User: How does a binder grip a site made largely of loops, where prolines and alanines offer small nonpolar surfaces and many of the polar groups belong to the backbone? The target is a DUF4440 domain-containing protein from Rhizobiaceae, and the design is a 68-residue minibinder.

Target: MAEDFWKFEQSLWVEGTPAYEKLLHPNCIMVFPAPAGIMGAEAVLNGIDGAPRWLSVKLDEQSSLEANGETVILAYRAEGRRQGSPAYWAFCSSTYVRHAGEWRIIQHQQTPIA

Starting design: MKKKKETFMEMIKRKLLEELQGMSAEEATKFKEEVVKYGRFFFTEEQKKELLEVLEDFLREVRRRERR

Here is the predicted structure of the unmutated complex.
């Protein structure tokens, strides 16, 4: 019965477009460092299609909150790795809402760690 | 009628120019530093070069304007 939201979150990092097609809410808003900035769902899908893939991600310091039985908030520290780059670290949040029997992400934000 | 689909880099460059609008040379220089700092994580080397070209073109233009 309990959904594994950390599995959903992991898939959005490492699987890219297929995961977004299943999990992205049409009204989703995501916030990234400049210049990407604030992106709606259409922009997010466009960005994922054209962006480098994450090879792996660790989701540490996991925290979750079920707000009203139809809303789940995740907070965590991400450690992402791509080919040929240093590790990327960020504090993140994500919000999932239940819609017609499915969970979809409606909010995500990354705060990079220097 | 169909809208032309914006590519990822076209979207990023448009957002970059929107952020730069109205900045002084000093402000744009600081903003460029932020883009370089975080761009290493999100963009390929080729994509970073494209963004730097946009930033340098803007800086050249605003510096020319400020010298008047």
């Amino acid at each position: 019965m309990a959904e594994d939201f950390w599995k959903f979150e992991q898939s959005l990092w490492v699987e890219g477009t297929p995961a977004y097609e299943k999990l992205l809410h049409p009204n989703c808003i995501m916030v990234f460092p400049a210049p990407a900035g604030i992106m709606g769902a259409e922009a997010v899908l466009n960005g994922i299609d054209g962006a480098p893939r994450w090879l792996s991600v660790k989701l540490d310091e996991q925290s979750s909150l079920e707000a009203n039985g139809e809303t789940v908030i995740l907070a965590y520290r991400a450690e992402g790795r791509r080919q040929g780059s240093p590790a990327y670290w960020a504090f993140c949040s994500s919000t999932y809402v239940r819609h017609a029997g499915e969970w979809r992400i409606i909010q995500h934000q990354q705060t990079p760690i220097a | 009628m169909k809208k032309k689909k914006e590519t990822f880099m076209e979207m990023i460059k448009r957002k970059l120019l929107e952020e730069l609008q109205g900045m002084s040379a000093e402000e744009a220089t600081k903003f460029k530093e932020e883009v370089v700092k975080y761009g290493r994580f999100f963009f390929t080397e080729e994509q970073k070069k494209e963004l730097l070209e946009v930033l340098e073109d803007f800086l050249r233009e605003v510096r020319r304007r400020e010298r008047r």

Expert: Every structure and binding outcome here comes from computation, not experiment. Residues belong to the binder unless marked as the target's. At the start, Ile12 and Leu16 in helix 1 meet target Pro35, while Tyr38, Phe41 and Phe42 in helix 2 together cover target Pro33, Tyr88 and Pro112. Each mutant is compared with the working design, the best so far.

User: What does Ile12Arg/Phe41Tyr do?

Expert: It is about neutral in silico, so neither change is kept. Arg12 replaces nonpolar contact with target Pro35 and Ala36 with hydrogen bonds to their backbone. Tyr41 reaches target Trp54 and bonds to the backbone of target Pro86, but gives up a bond to target Arg82. Met11 and Lys15 also lose contacts, so gains and losses may cancel.

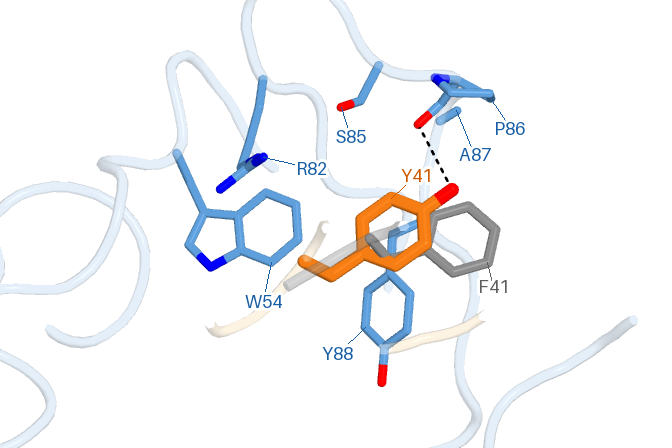
Phe41Tyr, with the old side chain gray, the new one orange, and target residues including Trp54, Pro86 and Tyr88 blue. Each close-up shows one of several predicted models, with close polar atoms joined by dashes; a bond that most other predictions lack is treated as absent in the text.

User: And Ser24Thr?

Expert: Predicted binding is essentially unchanged, and Ser24 stays. Neither side chain keeps contact with the target from this loop. Elsewhere, Phe42 meets target Trp54 and Gln47 bonds to the backbone of target Gly50, without evident benefit.

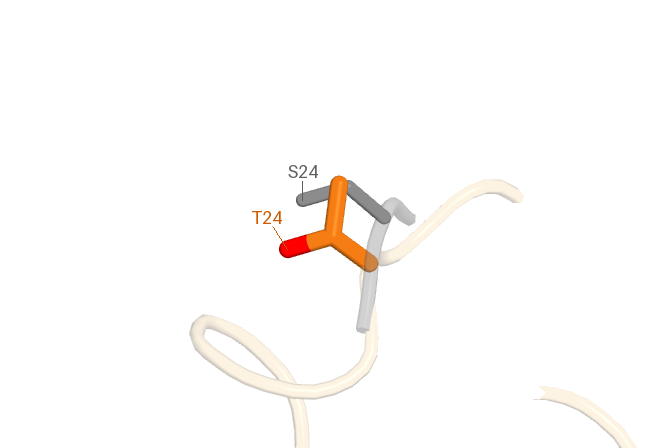
Ser24Thr, with no target residue near enough to draw.

User: What about Lys15Asn/Phe42Leu?

Expert: This mutant underperforms in silico and is dropped. Lys15 hydrogen-bonds to the backbone of target Ile38, and Phe42 rests against target Pro33 and Tyr88. The mutant cannot be placed reliably, so shorter reach and a missing ring are only possible explanations.

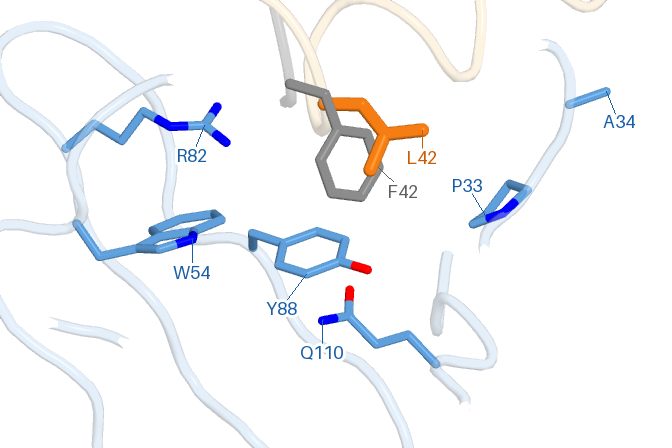
Phe42Leu among target residues including Pro33, Trp54 and Tyr88.

User: How does Ile12Val/Phe43Ser fare?

Expert: It is a poorer predicted binder and is set aside. Ile12 and the loop residue Phe43 both touch target Pro35. Shrinking them plausibly uncovers that proline, though the new arrangement is uncertain.

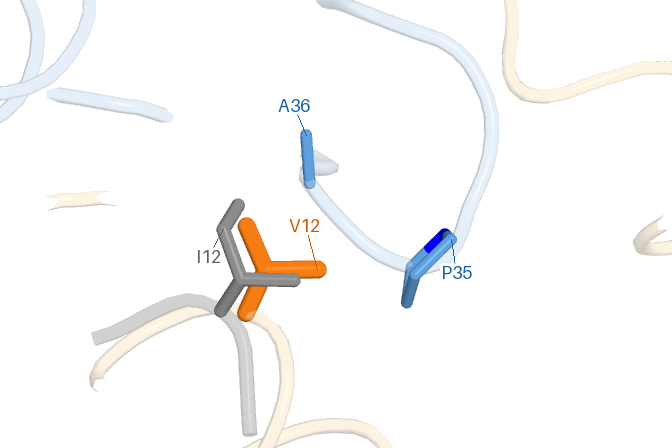
Ile12Val beside target Pro35 and Ala36.

User: What happens with Lys15His/Phe41Tyr?

Expert: The pair outperforms the start in silico and becomes the working design. His15 hydrogen-bonds to the backbone of target Pro35 and Ala36, where lysine reached target Ile38. Tyr41 retains the contacts with target Arg82 and Tyr88, spreads across target Trp54 and Ser85 through Ala87, and bonds to the backbone of target Pro86 and Ala87. Rings bearing polar groups seem suited to these loops, although neither change is isolated here.

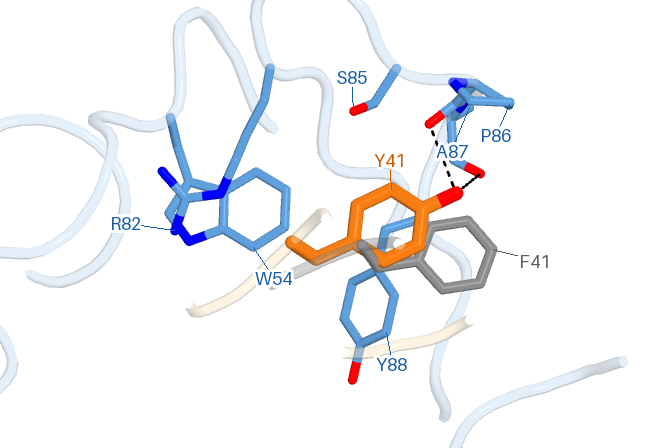
Phe41Tyr with target Trp54, Arg82 and Ser85 through Tyr88.

User: And Leu16Phe/Phe42His?

Expert: It is computed to be strongly unfavorable and is discarded. Leu16 lies against target Pro35, and Phe42 against target Pro33 and Tyr88. No dependable pose emerges, but crowding at 16 or polarity in the nonpolar contact at 42 could be responsible.

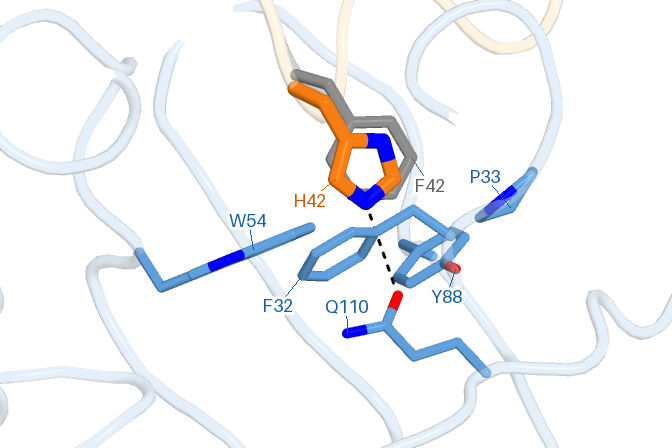
Phe42His near target Phe32, Pro33, Trp54, Tyr88 and Gln110.

User: What comes of Tyr38Phe/Tyr41Ser?

Expert: It underperforms in silico, so both tyrosines stay. Phe38 preserves the contacts with target Pro33, Tyr88 and Pro112. Ser41 holds only target Ala87 and Tyr88, which points toward the lost ring without proving it responsible.

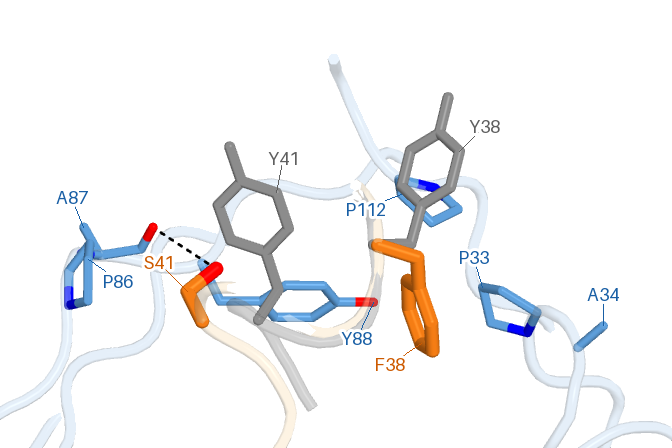
Tyr38Phe/Tyr41Ser near target Pro33, Ala87, Tyr88 and Pro112, with the old binder overlaid on the new pose.

User: What about Tyr41Glu?

Expert: This is a poorer predicted binder and is not kept. Glu41 touches target Pro86 through Tyr88, but lacks tyrosine's hydrogen bonds and its contact with target Trp54. Lys5 also loses a salt bridge to target Glu42. A carboxylate cannot donate a hydrogen bond as a hydroxyl can, which may matter here.

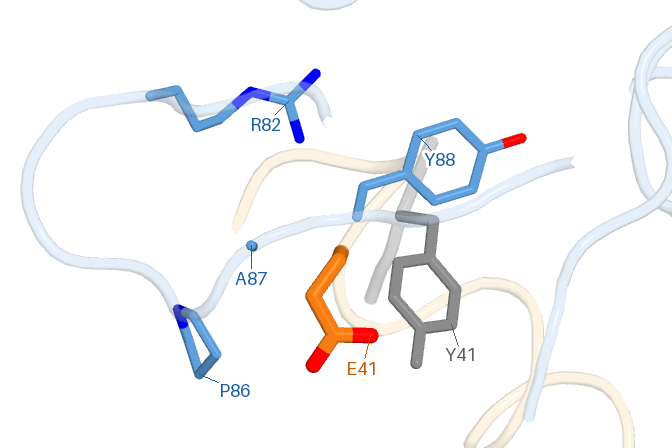
Tyr41Glu near target Arg82 and Pro86 through Tyr88, with the old binder overlaid on the new pose.

User: And Tyr41Leu?

Expert: Leucine is computed to be unfavorable, so Tyr41 remains. It keeps target Trp54, Arg82 and Tyr88 but leaves target Ser85 through Ala87, while His15 and Leu16 lose contacts with target Pro35. Nonpolar bulk alone apparently cannot replace tyrosine.

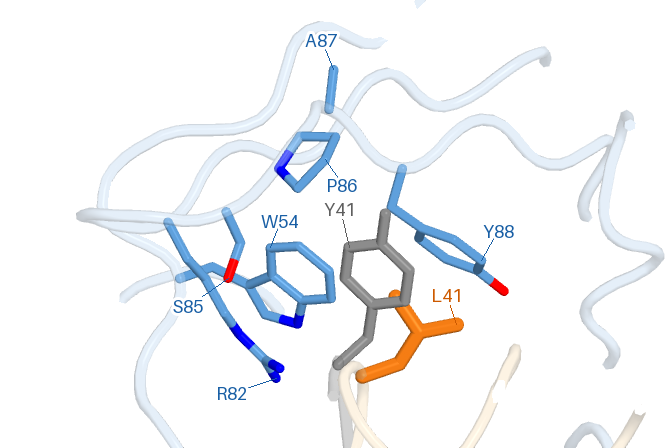
Tyr41Leu with target Trp54, Arg82 and Ser85 through Tyr88.

User: How does Tyr38Phe/Arg40Lys do?

Expert: It underperforms the working design in silico and is dropped. Phe38 keeps target Pro112 but here loses target Pro33 and Tyr88. Also in helix 2, Lys40 only grazes target Pro86, where arginine made steady contact. Either loss could contribute.

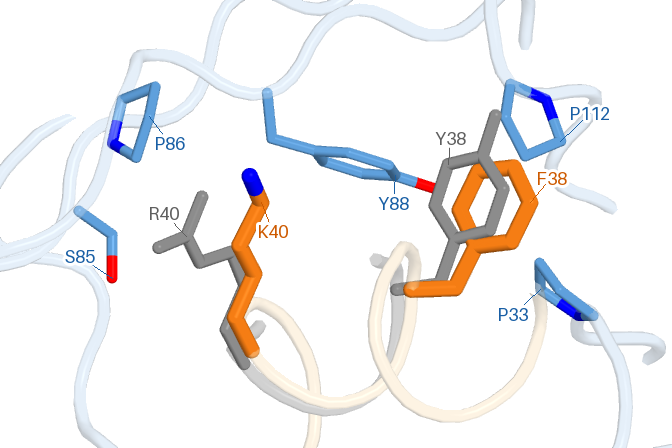
Tyr38Phe/Arg40Lys with target Pro33, Ser85, Pro86, Tyr88 and Pro112.

User: What does Arg40Gln/Phe43Tyr do?

Expert: It gives a better predicted binder, and both changes carry forward. Position 40 shifts from target Pro86 to target Ser85, while Tyr43 sits on target Pro35 as phenylalanine did. Removing a charge or adding a hydroxyl may help, but the contacts do not say which.

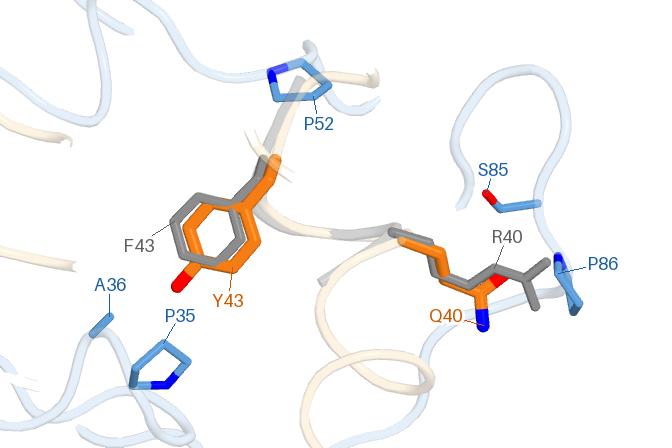
Arg40Gln/Phe43Tyr with target Pro35, Ala36, Pro52, Ser85 and Pro86.

User: And Leu51Ile?

Expert: The change is computed to be favorable and joins the working design. Leu51, in helix 3, only brushes target Pro35, and Ile51 has no lasting target contact. Gln40 gains a backbone hydrogen bond to target Ser85, while Met11 leaves target Ala43. The benefit may be indirect, and the contacts do not clearly explain it.

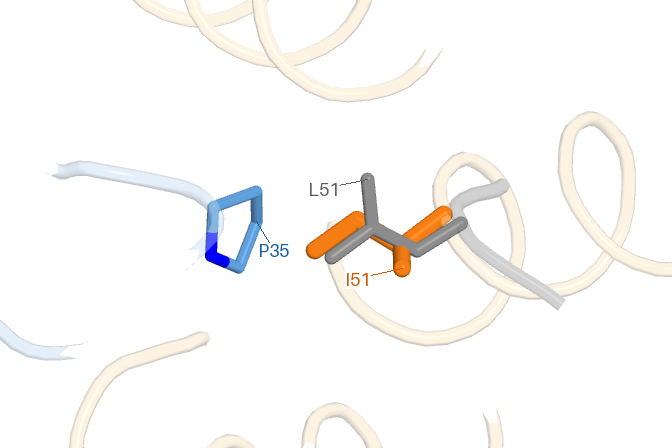
Leu51Ile with target Pro35.

User: What about Lys4Arg/Phe42Val/Thr44Trp?

Expert: This mutant is a far poorer predicted binder and is discarded. In the binder's loops, Lys4 makes no steady contact and Thr44 skims target Gly50 and Pro52. Valine removes the ring facing target Pro33 and Tyr88, and tryptophan may crowd the interface, but there is no trustworthy pose to check.

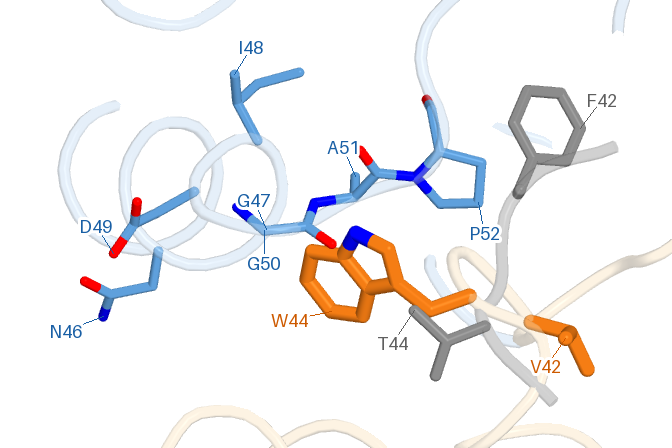
Phe42Val/Thr44Trp near target Asn46 through Pro52, with the mutant overlaid on the earlier design's pose.

User: How does Lys4Asn/Ile12Trp fare?

Expert: It underperforms by a wide margin in silico and is dropped. Its placement is uncertain, but Ile12 contacts target Pro35 and Ala36 whereas Lys4 has no steady partner, making position 12 the likelier cause. A rigid indole may not fit where flexible arginine was accommodated.

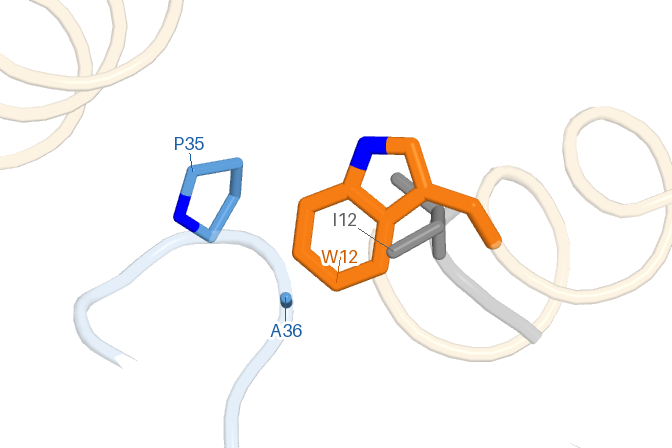
Ile12Trp beside target Pro35 and Ala36.

User: And Phe31Trp?

Expert: It is computed to be strongly unfavorable, so Phe31 stays. From helix 2, phenylalanine touches target Ala34, and tryptophan keeps that contact while adding target Pro35. The contacts do not explain the drop, though the larger ring might disturb the binder's own packing.

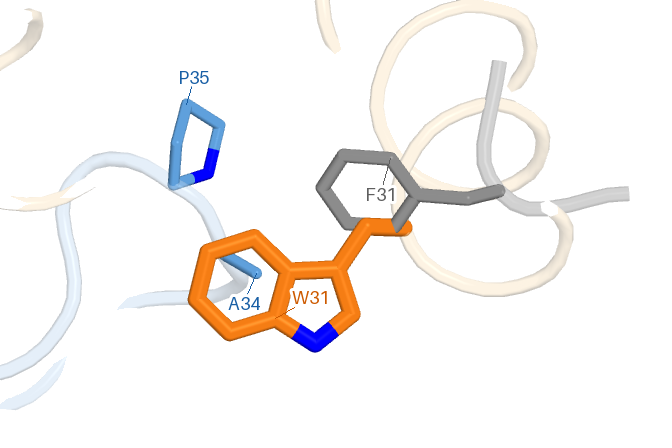
Phe31Trp beside target Ala34 and Pro35.

User: What happens with Leu17Arg?

Expert: It makes no appreciable difference in silico and is not adopted. Neither residue at this helix 1 position engages the target, which probably explains the tolerance.

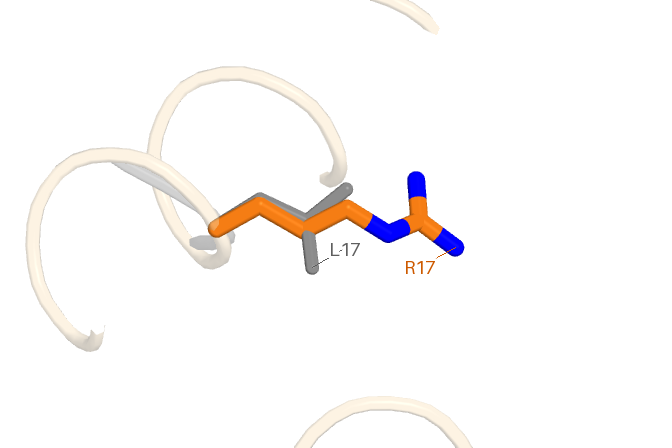
Leu17Arg, with no target residue near enough to draw.

User: What about Glu19Gln/Tyr38Trp/Leu52Lys?

Expert: The mutant outperforms the working design in silico, and all three changes are kept. In helix 1, Gln19 touches target Pro35 and hydrogen-bonds to its backbone, where glutamate had no steady contact. Tyr38 by now holds only target Pro112, whereas Trp38 also covers target Pro33, Tyr88 and Ala114. Position 52, in helix 3, stays off the interface. The amide donor and broader ring are plausible contributors, but their effects cannot be separated.

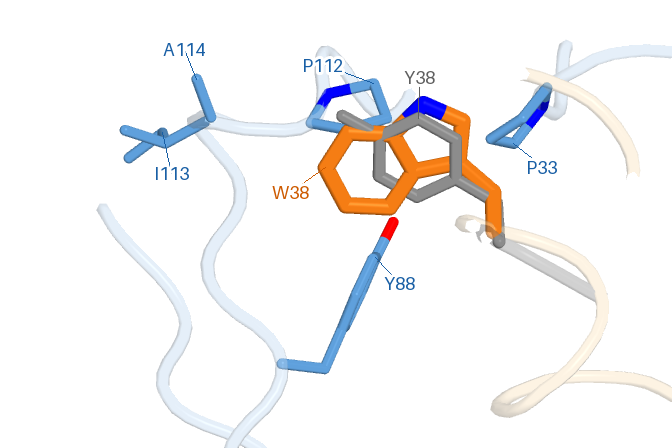
Tyr38Trp with target Pro33, Tyr88 and Pro112 through Ala114.

User: And Tyr41Ile?

Expert: Isoleucine makes a poorer predicted binder, so Tyr41 is retained. Ile41 keeps its backbone hydrogen bond to target Arg82 and contact with target Tyr88, but loses target Ser85 through Ala87. It probably misses tyrosine's reach and hydroxyl.

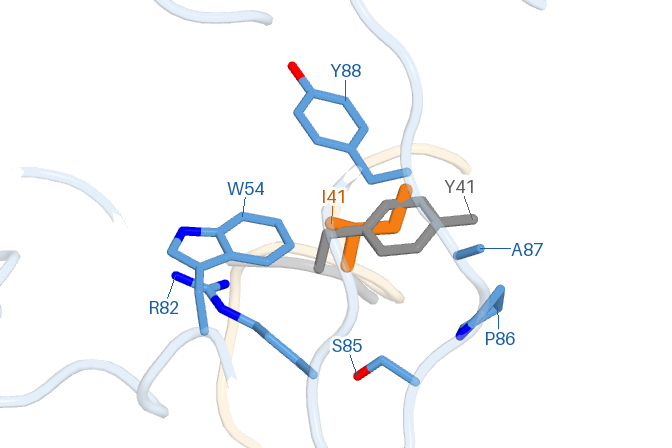
Tyr41Ile with target Trp54, Arg82 and Ser85 through Tyr88.

User: Which design is best overall?

Expert: The one carrying Lys15His/Glu19Gln/Tyr38Trp/Arg40Gln/Phe41Tyr/Phe43Tyr/Leu51Ile/Leu52Lys is a far better predicted binder than the start, and its interface is modelled with confidence.

Final design: MKKKKETFMEMIKRHLLEQLQGMSAEEATKFKEEVVKWGQYFYTEEQKKEIKEVLEDFLREVRRRERR

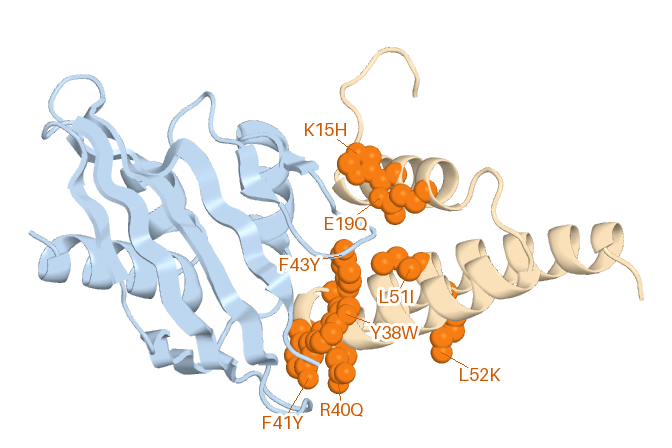
The final complex, with the target pale blue, the binder pale orange, and side chains that differ from the start as orange spheres.

User: So what does this target want from a binder?

Expert: The predictions favor nonpolar cover for its prolines combined with hydrogen bonds to its loop backbone. Around target Ala34 through Ala36, that means aliphatic Ile12, Leu16 and Val35, aromatic Phe31 and Tyr43, and hydrogen bonding from His15 and Gln19. Phe8 and Met11 add nonpolar contact around target Met39, and Lys5 pairs with target Glu42.

Around target Pro33 and Tyr88, they favor an aromatic cluster: broad Trp38, nonpolar Phe42, and Tyr41, which joins Gln40 in gripping the target's Ser85 to Ala87 loop. Tyrosine at 41 is the best-supported choice, outperforming glutamate, leucine and isoleucine in silico as single changes.

The predictions argue against those replacements and against tryptophan at 31. With less certainty, because the changes came in combinations, they also disfavor replacing Phe42, putting valine or tryptophan at 12, putting phenylalanine at 16 or 38, and cutting 43 down to serine.